The target is an acylphosphatase from the PVC group of bacteria.

Target sequence: MAKPSQLVCVNALFRGRVQGVGFRYTTERIAHAFAVTGFVRNLPDGRVEVQAEGEPAEVHGFIEEIETRMKNNIRERTAQEGPATGQYPDFSILF

Starting antibody Fv, with each chain numbered sequentially: VH: EVQLQESGPGLVQPSQSLSITCTVSGFSLSNSLIHWVRQSPGKGLEWLGVITNEGKTYYNAAFISRLSISKDNSKSQVFFKMNSLQTNDTAIYFCVRPSYGIPFFYYWGQGTLVTVSA VL: DVLMTQTPLSLPVSLGDQASISCRSSQTLLFNKGNTLLEWYLQKPGQSPKLLIYKASNRASGVPDRFSGSGSGTDFTLKISRVEAADLGVYYCFQRLYSPYTFGGGTKLEIK

Modelled complex:
Amino acid sequence: MAKPSQLVCVNALFRGRVQGVGFRYTTERIAHAFAVTGFVRNLPDGRVEVQAEGEPAEVHGFIEEIETRMKNNIRERTAQEGPATGQYPDFSILF
Amino acid sequence: EVQLQESGPGLVQPSQSLSITCTVSGFSLSNSLIHWVRQSPGKGLEWLGVITNEGKTYYNAAFISRLSISKDNSKSQVFFKMNSLQTNDTAIYFCVRPSYGIPFFYYWGQGTLVTVSA
Amino acid sequence: DVLMTQTPLSLPVSLGDQASISCRSSQTLLFNKGNTLLEWYLQKPGQSPKLLIYKASNRASGVPDRFSGSGSGTDFTLKISRVEAADLGVYYCFQRLYSPYTFGGGTKLEIK
Repeated sequence: MAKPSQLVCVNALFRGRVQGVGFRYTTERIAHAFAVTGFVRNLPDGRVEVQAEGEPAEVHGFIEEIETRMKNNIRERTAQEGPATGQYPDFSILF
Repeated sequence: EVQLQESGPGLVQPSQSLSITCTVSGFSLSNSLIHWVRQSPGKGLEWLGVITNEGKTYYNAAFISRLSISKDNSKSQVFFKMNSLQTNDTAIYFCVRPSYGIPFFYYWGQGTLVTVSA
Repeated sequence: DVLMTQTPLSLPVSLGDQASISCRSSQTLLFNKGNTLLEWYLQKPGQSPKLLIYKASNRASGVPDRFSGSGSGTDFTLKISRVEAADLGVYYCFQRLYSPYTFGGGTKLEIK
């Protein structure tokens, strides 16, 4: 049985042609296929932030699908991984 | 076209280690997870673990003490190693890739039979 | 681990019959509203498993509409409205909500 402490949180920051191109809406649509909670939002410095929590394979699969779908828009991605916080009831766009 | 092919030793003696190579084509390992699944007469289909695009690994807890998954992105190969084999480890071993938009086990290799016998 | 129990173990049919296969999970597979992480696979003799249904009721690409999945929570059903020879093989349900991900024991669909 999976334990709560085995869930992960990945915070990914995407740079490139990522704002104003449907990135956030594409990310939310992708999230519907995965068991992930969290958010996607635009940052003032032009990046897009995605924070995703769930089982490791779900979270990493989700981030990889974003990268595949938006490959031509993403110039750089950085990410940090830690234990899940459990604070998100779903996956949503934050404005 | 996405393809995966497992190559393993066929026959292994008890207490020995198993090494299987999954060779992939039609996609980059730097952009995809690879799962490992086996199928045995005693336990049917069992998920064993996953390696992420960045090389992190997550294992079924029942196997974590003896299982190691690694890869070489430049060779398009994923390596599966399991120590301390016993006869109940006799199975067909598969590497498996999710599909676009469907994160489930869509692309399967044809499998490689590993028999553990004295 | 989440236990996945399939019934029946063997299901003999005549071509053209409707077939119905049951899968029960030891825990709910509902992740959130409308997102139930239950899949169905078909393995034909000598082949690797192939995805049929994901999220309990969605057909994978190329799967005929005579296949339908239903259920939520812990009780799931796969139905085949008119069995064809190509449908014979072993059907597996699968959950990926909780690690380790687990398969059902299989249901063999075979001609009487």

All structures and binding changes here are computed predictions, not observations.

Q: Light Ser99, in CDR-L3, hydrogen-bonds through its backbone to target Glu55. Does S99K reduce predicted affinity?

A: Yes, sharply, so the starting sequence remains the working design. The variant has no reliable pose. Lysine might seem to suit a nearby glutamate, but this spot may lack room for a long side chain.

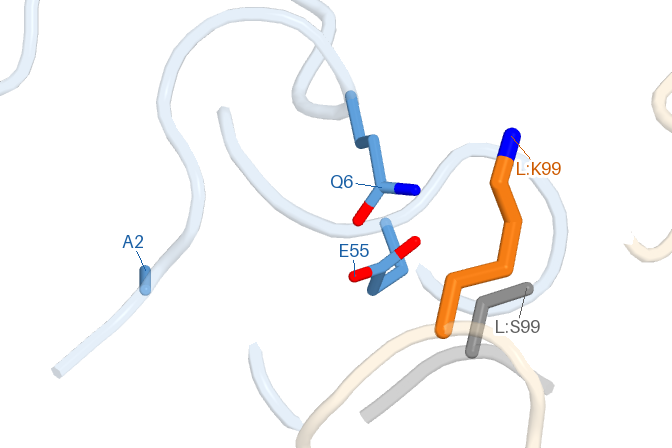
Light S99K near target Gln6 and Glu55, with the old side chain gray, the new one orange and target residues blue. The close-ups each come from a single predicted structure, whose polar contacts are dashed; some don't hold up in repeat predictions, and the text doesn't count them.

Q: Light Phe31, in CDR-L1, rests against target Ala35, Val36 and Thr37. After F31I, does predicted binding go down?

A: Yes, it falls, and phenylalanine stays. The complex cannot be placed with confidence. A flat ring probably covers this stretch better than branched isoleucine.

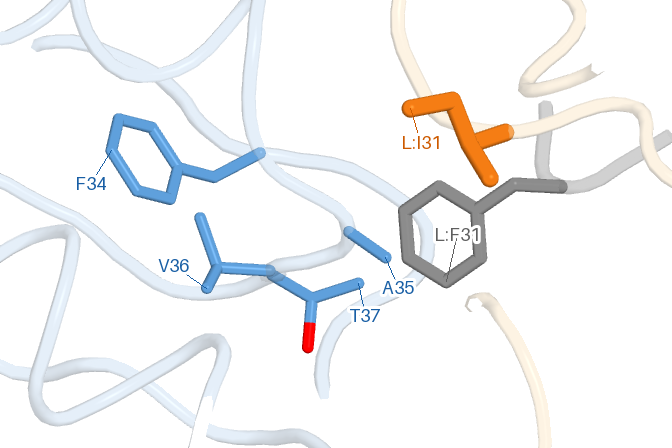
Light F31I beside target Ala35, Val36 and Thr37.

Q: Heavy Pro103, in CDR-H3, lies against target Ala33 and Phe34. What is the expected outcome of P103N?

A: Probably improved binding, and it is kept. Asparagine still touches Phe34 and hydrogen-bonds to the target's Ala57 backbone, which proline's side chain cannot do. New links also join heavy Arg97 to target Glu64 and light Lys55 to the target's Ala33 backbone, so the benefit may be partly indirect.

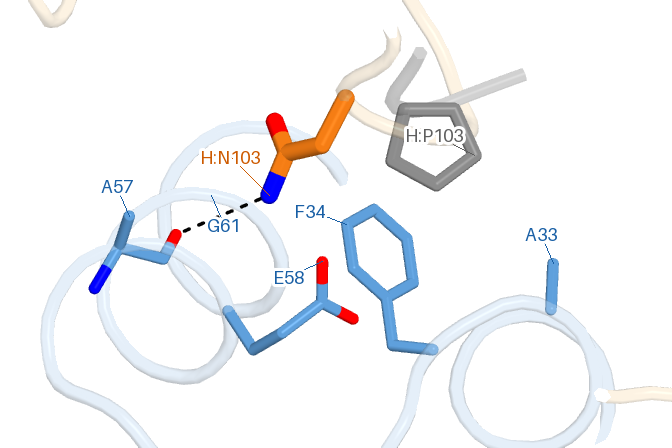
Heavy P103N among target Ala33, Phe34 and Ala57.

Q: Light Tyr101, in CDR-L3, contacts target Ala57. Does Y101F lower predicted affinity?

A: Yes, greatly, so it is dropped. No dependable pose emerges. Only a hydroxyl is removed, and the contact with Ala57 does not explain why that matters so much.

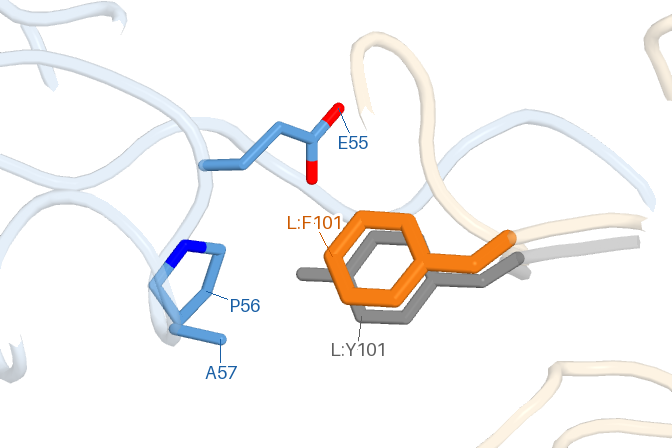
Light Y101F near target Pro56 and Ala57.

Q: Heavy Glu54, in CDR-H2, forms a salt bridge with target Arg77. After E54D, does predicted binding fall?

A: No, it rises, and aspartate joins the working design. The shorter acid keeps that bridge, while heavy Lys56 loses its own with target Glu81. These contacts leave the gain unexplained.

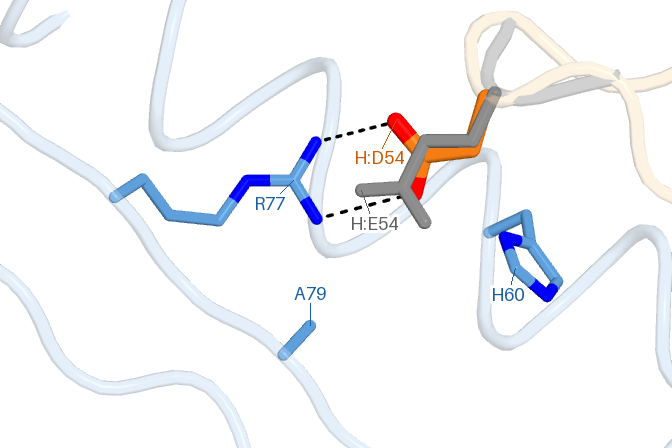
Heavy E54D near target His60 and Arg77.

Q: Light Arg96, in CDR-L3, pairs with target Glu58. What is expected of R96D?

A: Probably much weaker binding, so arginine stays. The variant's pose is uncertain, but swapping a salt bridge for two neighbouring negative charges is a likely cause.

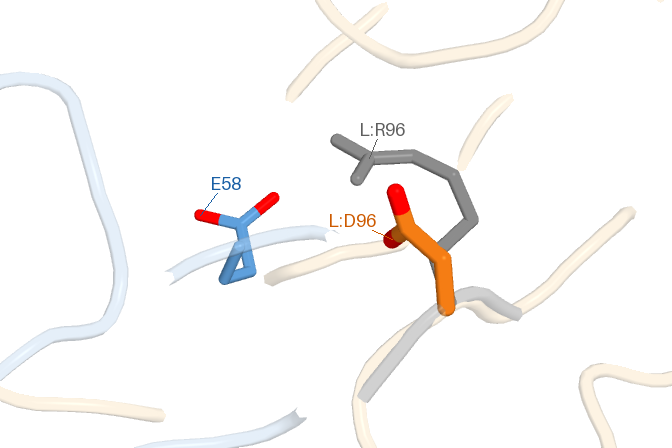
Light R96D, laid onto the earlier design's pose, beside target Glu58.

Q: Heavy Asn53, in CDR-H2, leans on target Glu64. Does N53S reduce predicted affinity?

A: No, it raises it, and the mutation carries forward. Serine keeps the contact and hydrogen-bonds to Glu64 through both backbone and side chain. Its small size probably lets the loop settle against this helix, outweighing the loss of the bridge from heavy Asp54 to target Arg77.

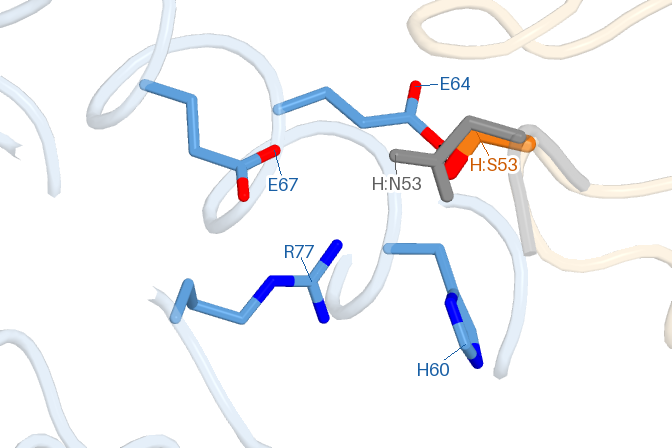
Heavy N53S near target His60, Glu64 and Arg77.

Q: Heavy Ser53 bonds to target Glu64, heavy Asn103 to target Ala57 and now Glu58, and light Ser99 to target Glu55. After heavy S53N/N103P with light S99Y, does predicted binding go down?

A: Yes, steeply, and all are discarded. There is no trustworthy pose. The round undoes two helpful mutations and again enlarges light position 99, so the blame cannot be apportioned.

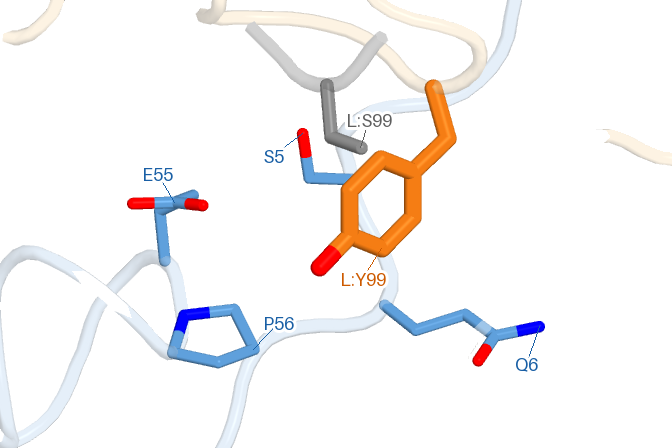
Light S99Y near target Ser5, Glu55 and Pro56.

Q: Heavy Asn31 (CDR-H1) hydrogen-bonds to target Thr68, heavy Ile102 (CDR-H3) grazes target Ala33 and Phe34, and light Leu97 (CDR-L3) grazes target Ala35 and Glu55. What is expected of heavy N31S/I102Y with light L97R?

A: Probably improved binding, and all three are kept. Tyrosine settles against Ala33, while the serine only brushes target Glu64 and the arginine Glu55. Fuller packing by the ring may help, but no mutation is tested alone.

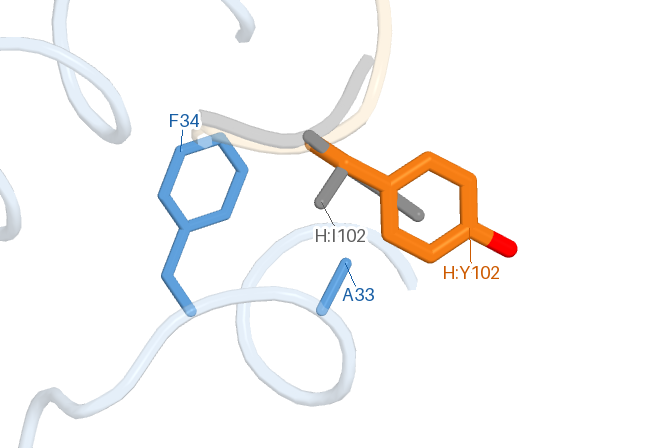
Heavy I102Y beside target Ala33 and Phe34.

Q: Light Asn35, in CDR-L1, hydrogen-bonds to the backbone of target Phe34. Does N35Y reduce predicted affinity?

A: No, it leaves it about level, and asparagine stays. Tyrosine bonds to the target's Ala33 backbone instead and lies against Ala33 and Phe34, apparently an even trade.

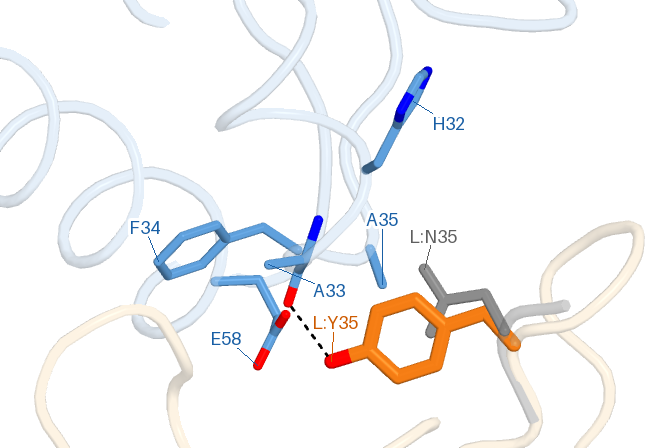
Light N35Y near target Ala33 and Phe34.

Q: Light Phe31 covers target Ala35 and Val36, while light Asn35 and Lys55 (CDR-L2) bond to the backbones of target Phe34 and His32, respectively. After light F31M/N35V/K55Q, does predicted binding drop?

A: Yes, by a lot, so the set is rejected. Methionine shifts onto Phe34 and Ala35, valine merely skims His32, and glutamine skims target Ala33. Losing the ring and the hydrogen bonds around this helix end could each contribute.

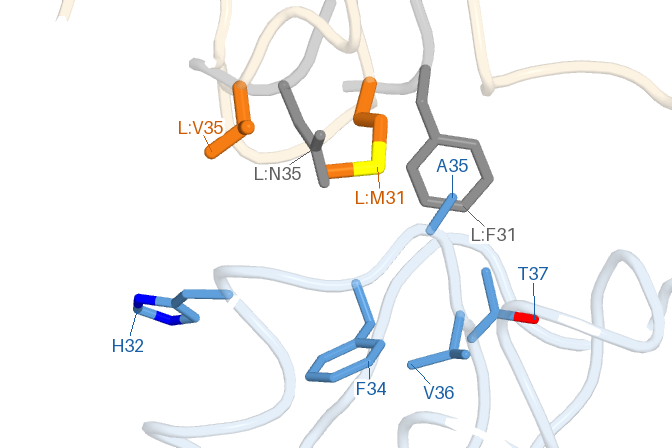
Light F31M/N35V near target His32, Phe34, Ala35 and Val36.

Q: Heavy Leu33 (CDR-H1) contacts target Ala57 and His60 and bonds through its backbone to target Glu64. Heavy Tyr100 (CDR-H3) grazes target Glu65, and light Arg96 pairs with target Glu58. What is expected of heavy L33P/Y100R with light R96K?

A: Probably much weaker binding, and none is kept. Lysine preserves the Glu58 bridge. The new arginine pairs with Glu65 and touches target Thr68, but sits near the like charge of target Arg69. Proline, which has no backbone NH to donate, loses leucine's packing and hydrogen bond and only brushes Glu64. It is a plausible culprit, though not an isolated one.

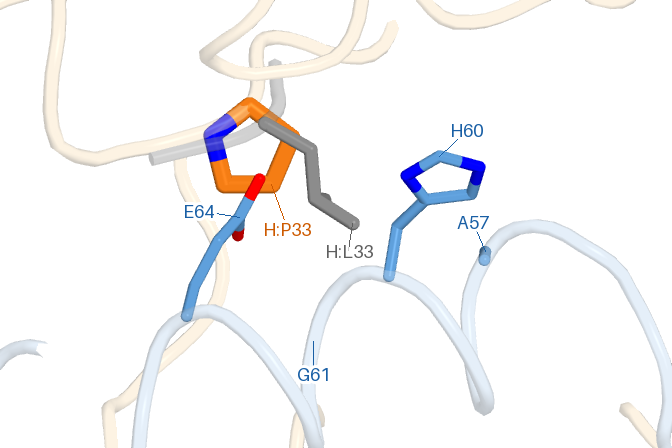
Heavy L33P near target Ala57, His60 and Glu64.

Q: Heavy Ser32, in CDR-H1, makes only glancing contact with target Glu64. Does S32L lower predicted affinity?

A: No, it leaves it roughly as is, and serine stays. Leucine is just as marginal a contact, which probably explains the tolerance. Heavy Tyr100 newly meets target Thr68, without clear benefit.

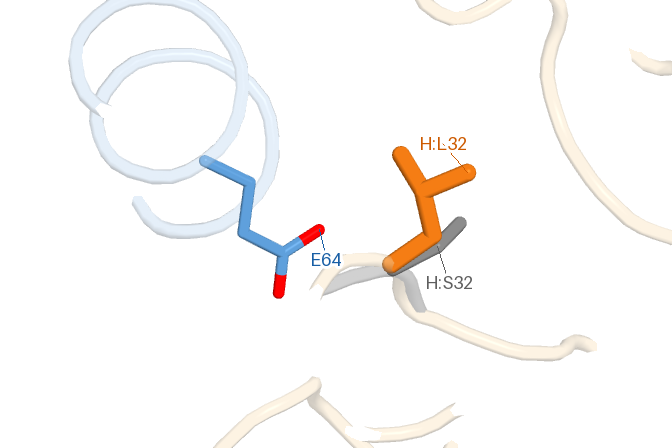
Heavy S32L beside target Glu64.

Q: Heavy Tyr58, in CDR-H2, rests on target Ser5 and Pro56 and hydrogen-bonds to target Glu81. After Y58W, does predicted binding go down?

A: No, it stays about level, and tyrosine is retained. Tryptophan covers Pro56 and target Val8 and gives up the hydrogen bond, while heavy Lys56 regains its bridge to Glu81. The changes seem to cancel.

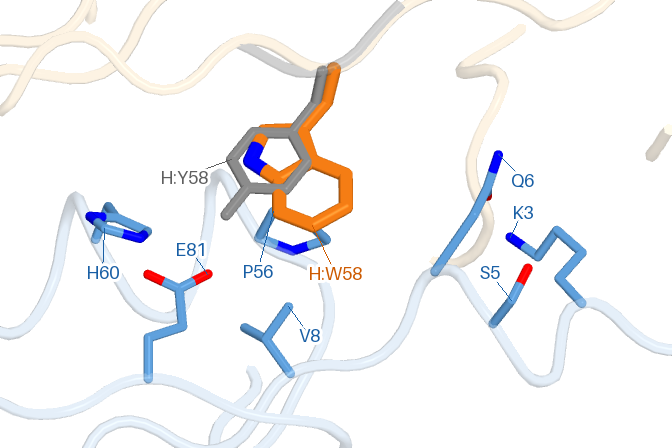
Heavy Y58W among target Ser5, Val8, Pro56 and Glu81.

Q: Heavy Thr52, in CDR-H2, sits against target His60. What is expected of T52Y?

A: Probably much weaker binding, so threonine stays. Tyrosine touches target Pro56, Ala57 and His60 and bonds to the Ala57 backbone, but heavy Leu33 loses its hold on Ala57. The large ring may crowd out a useful neighbour.

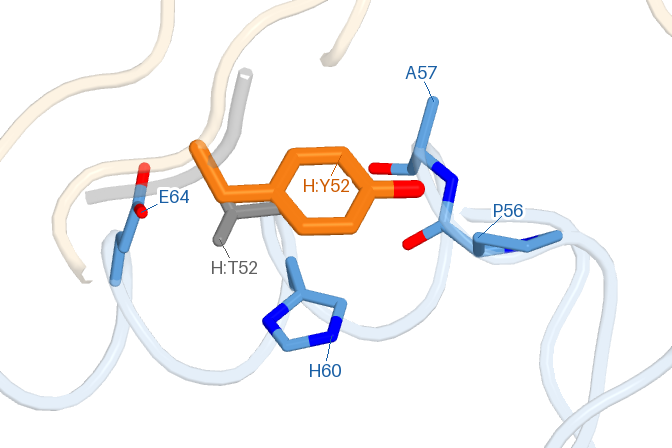
Heavy T52Y near target Pro56, Ala57 and His60.

The best design carries heavy N31S/N53S/E54D/I102Y/P103N and light L97R. It has a confidently modelled interface and is predicted to bind far better than the start.

Final sequence: VH: EVQLQESGPGLVQPSQSLSITCTVSGFSLSSSLIHWVRQSPGKGLEWLGVITSDGKTYYNAAFISRLSISKDNSKSQVFFKMNSLQTNDTAIYFCVRPSYGYNFFYYWGQGTLVTVSA VL: DVLMTQTPLSLPVSLGDQASISCRSSQTLLFNKGNTLLEWYLQKPGQSPKLLIYKASNRASGVPDRFSGSGSGTDFTLKISRVEAADLGVYYCFQRRYSPYTFGGGTKLEIK

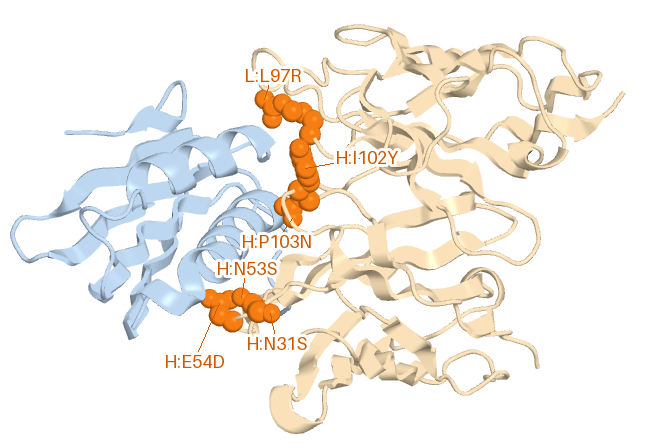
The final complex, with the target pale blue, the binder pale orange and side chains that differ from the start as orange spheres.

Along the target helix from Pro56 to Glu65, the predictions favor compact hydrogen-bonding residues: heavy Ser53 for Glu64, and heavy Asn103 for Ala57 and Glu58. They also favor a positive charge at light 96 facing Glu58, tyrosine at light 101 against Ala57, and a small side chain at heavy 52 beside His60, where heavy Leu33 also packs. Either tyrosine or tryptophan serves at heavy 58 over Pro56, and aspartate is preferred to glutamate at heavy 54.

Along target His32 to Val36, the favored designs combine aromatic packing, from light Phe31 and possibly heavy Tyr102, with hydrogen bonds to the target backbone from light Lys55 and from asparagine or tyrosine at light 35.

The predictions argue against an acid at light 96, bulk at heavy 52 or light 99, isoleucine at light 31 and removal of the light Tyr101 hydroxyl. Less certainly, they disfavor proline at heavy 33. Added contacts offer little when they displace ones already in place.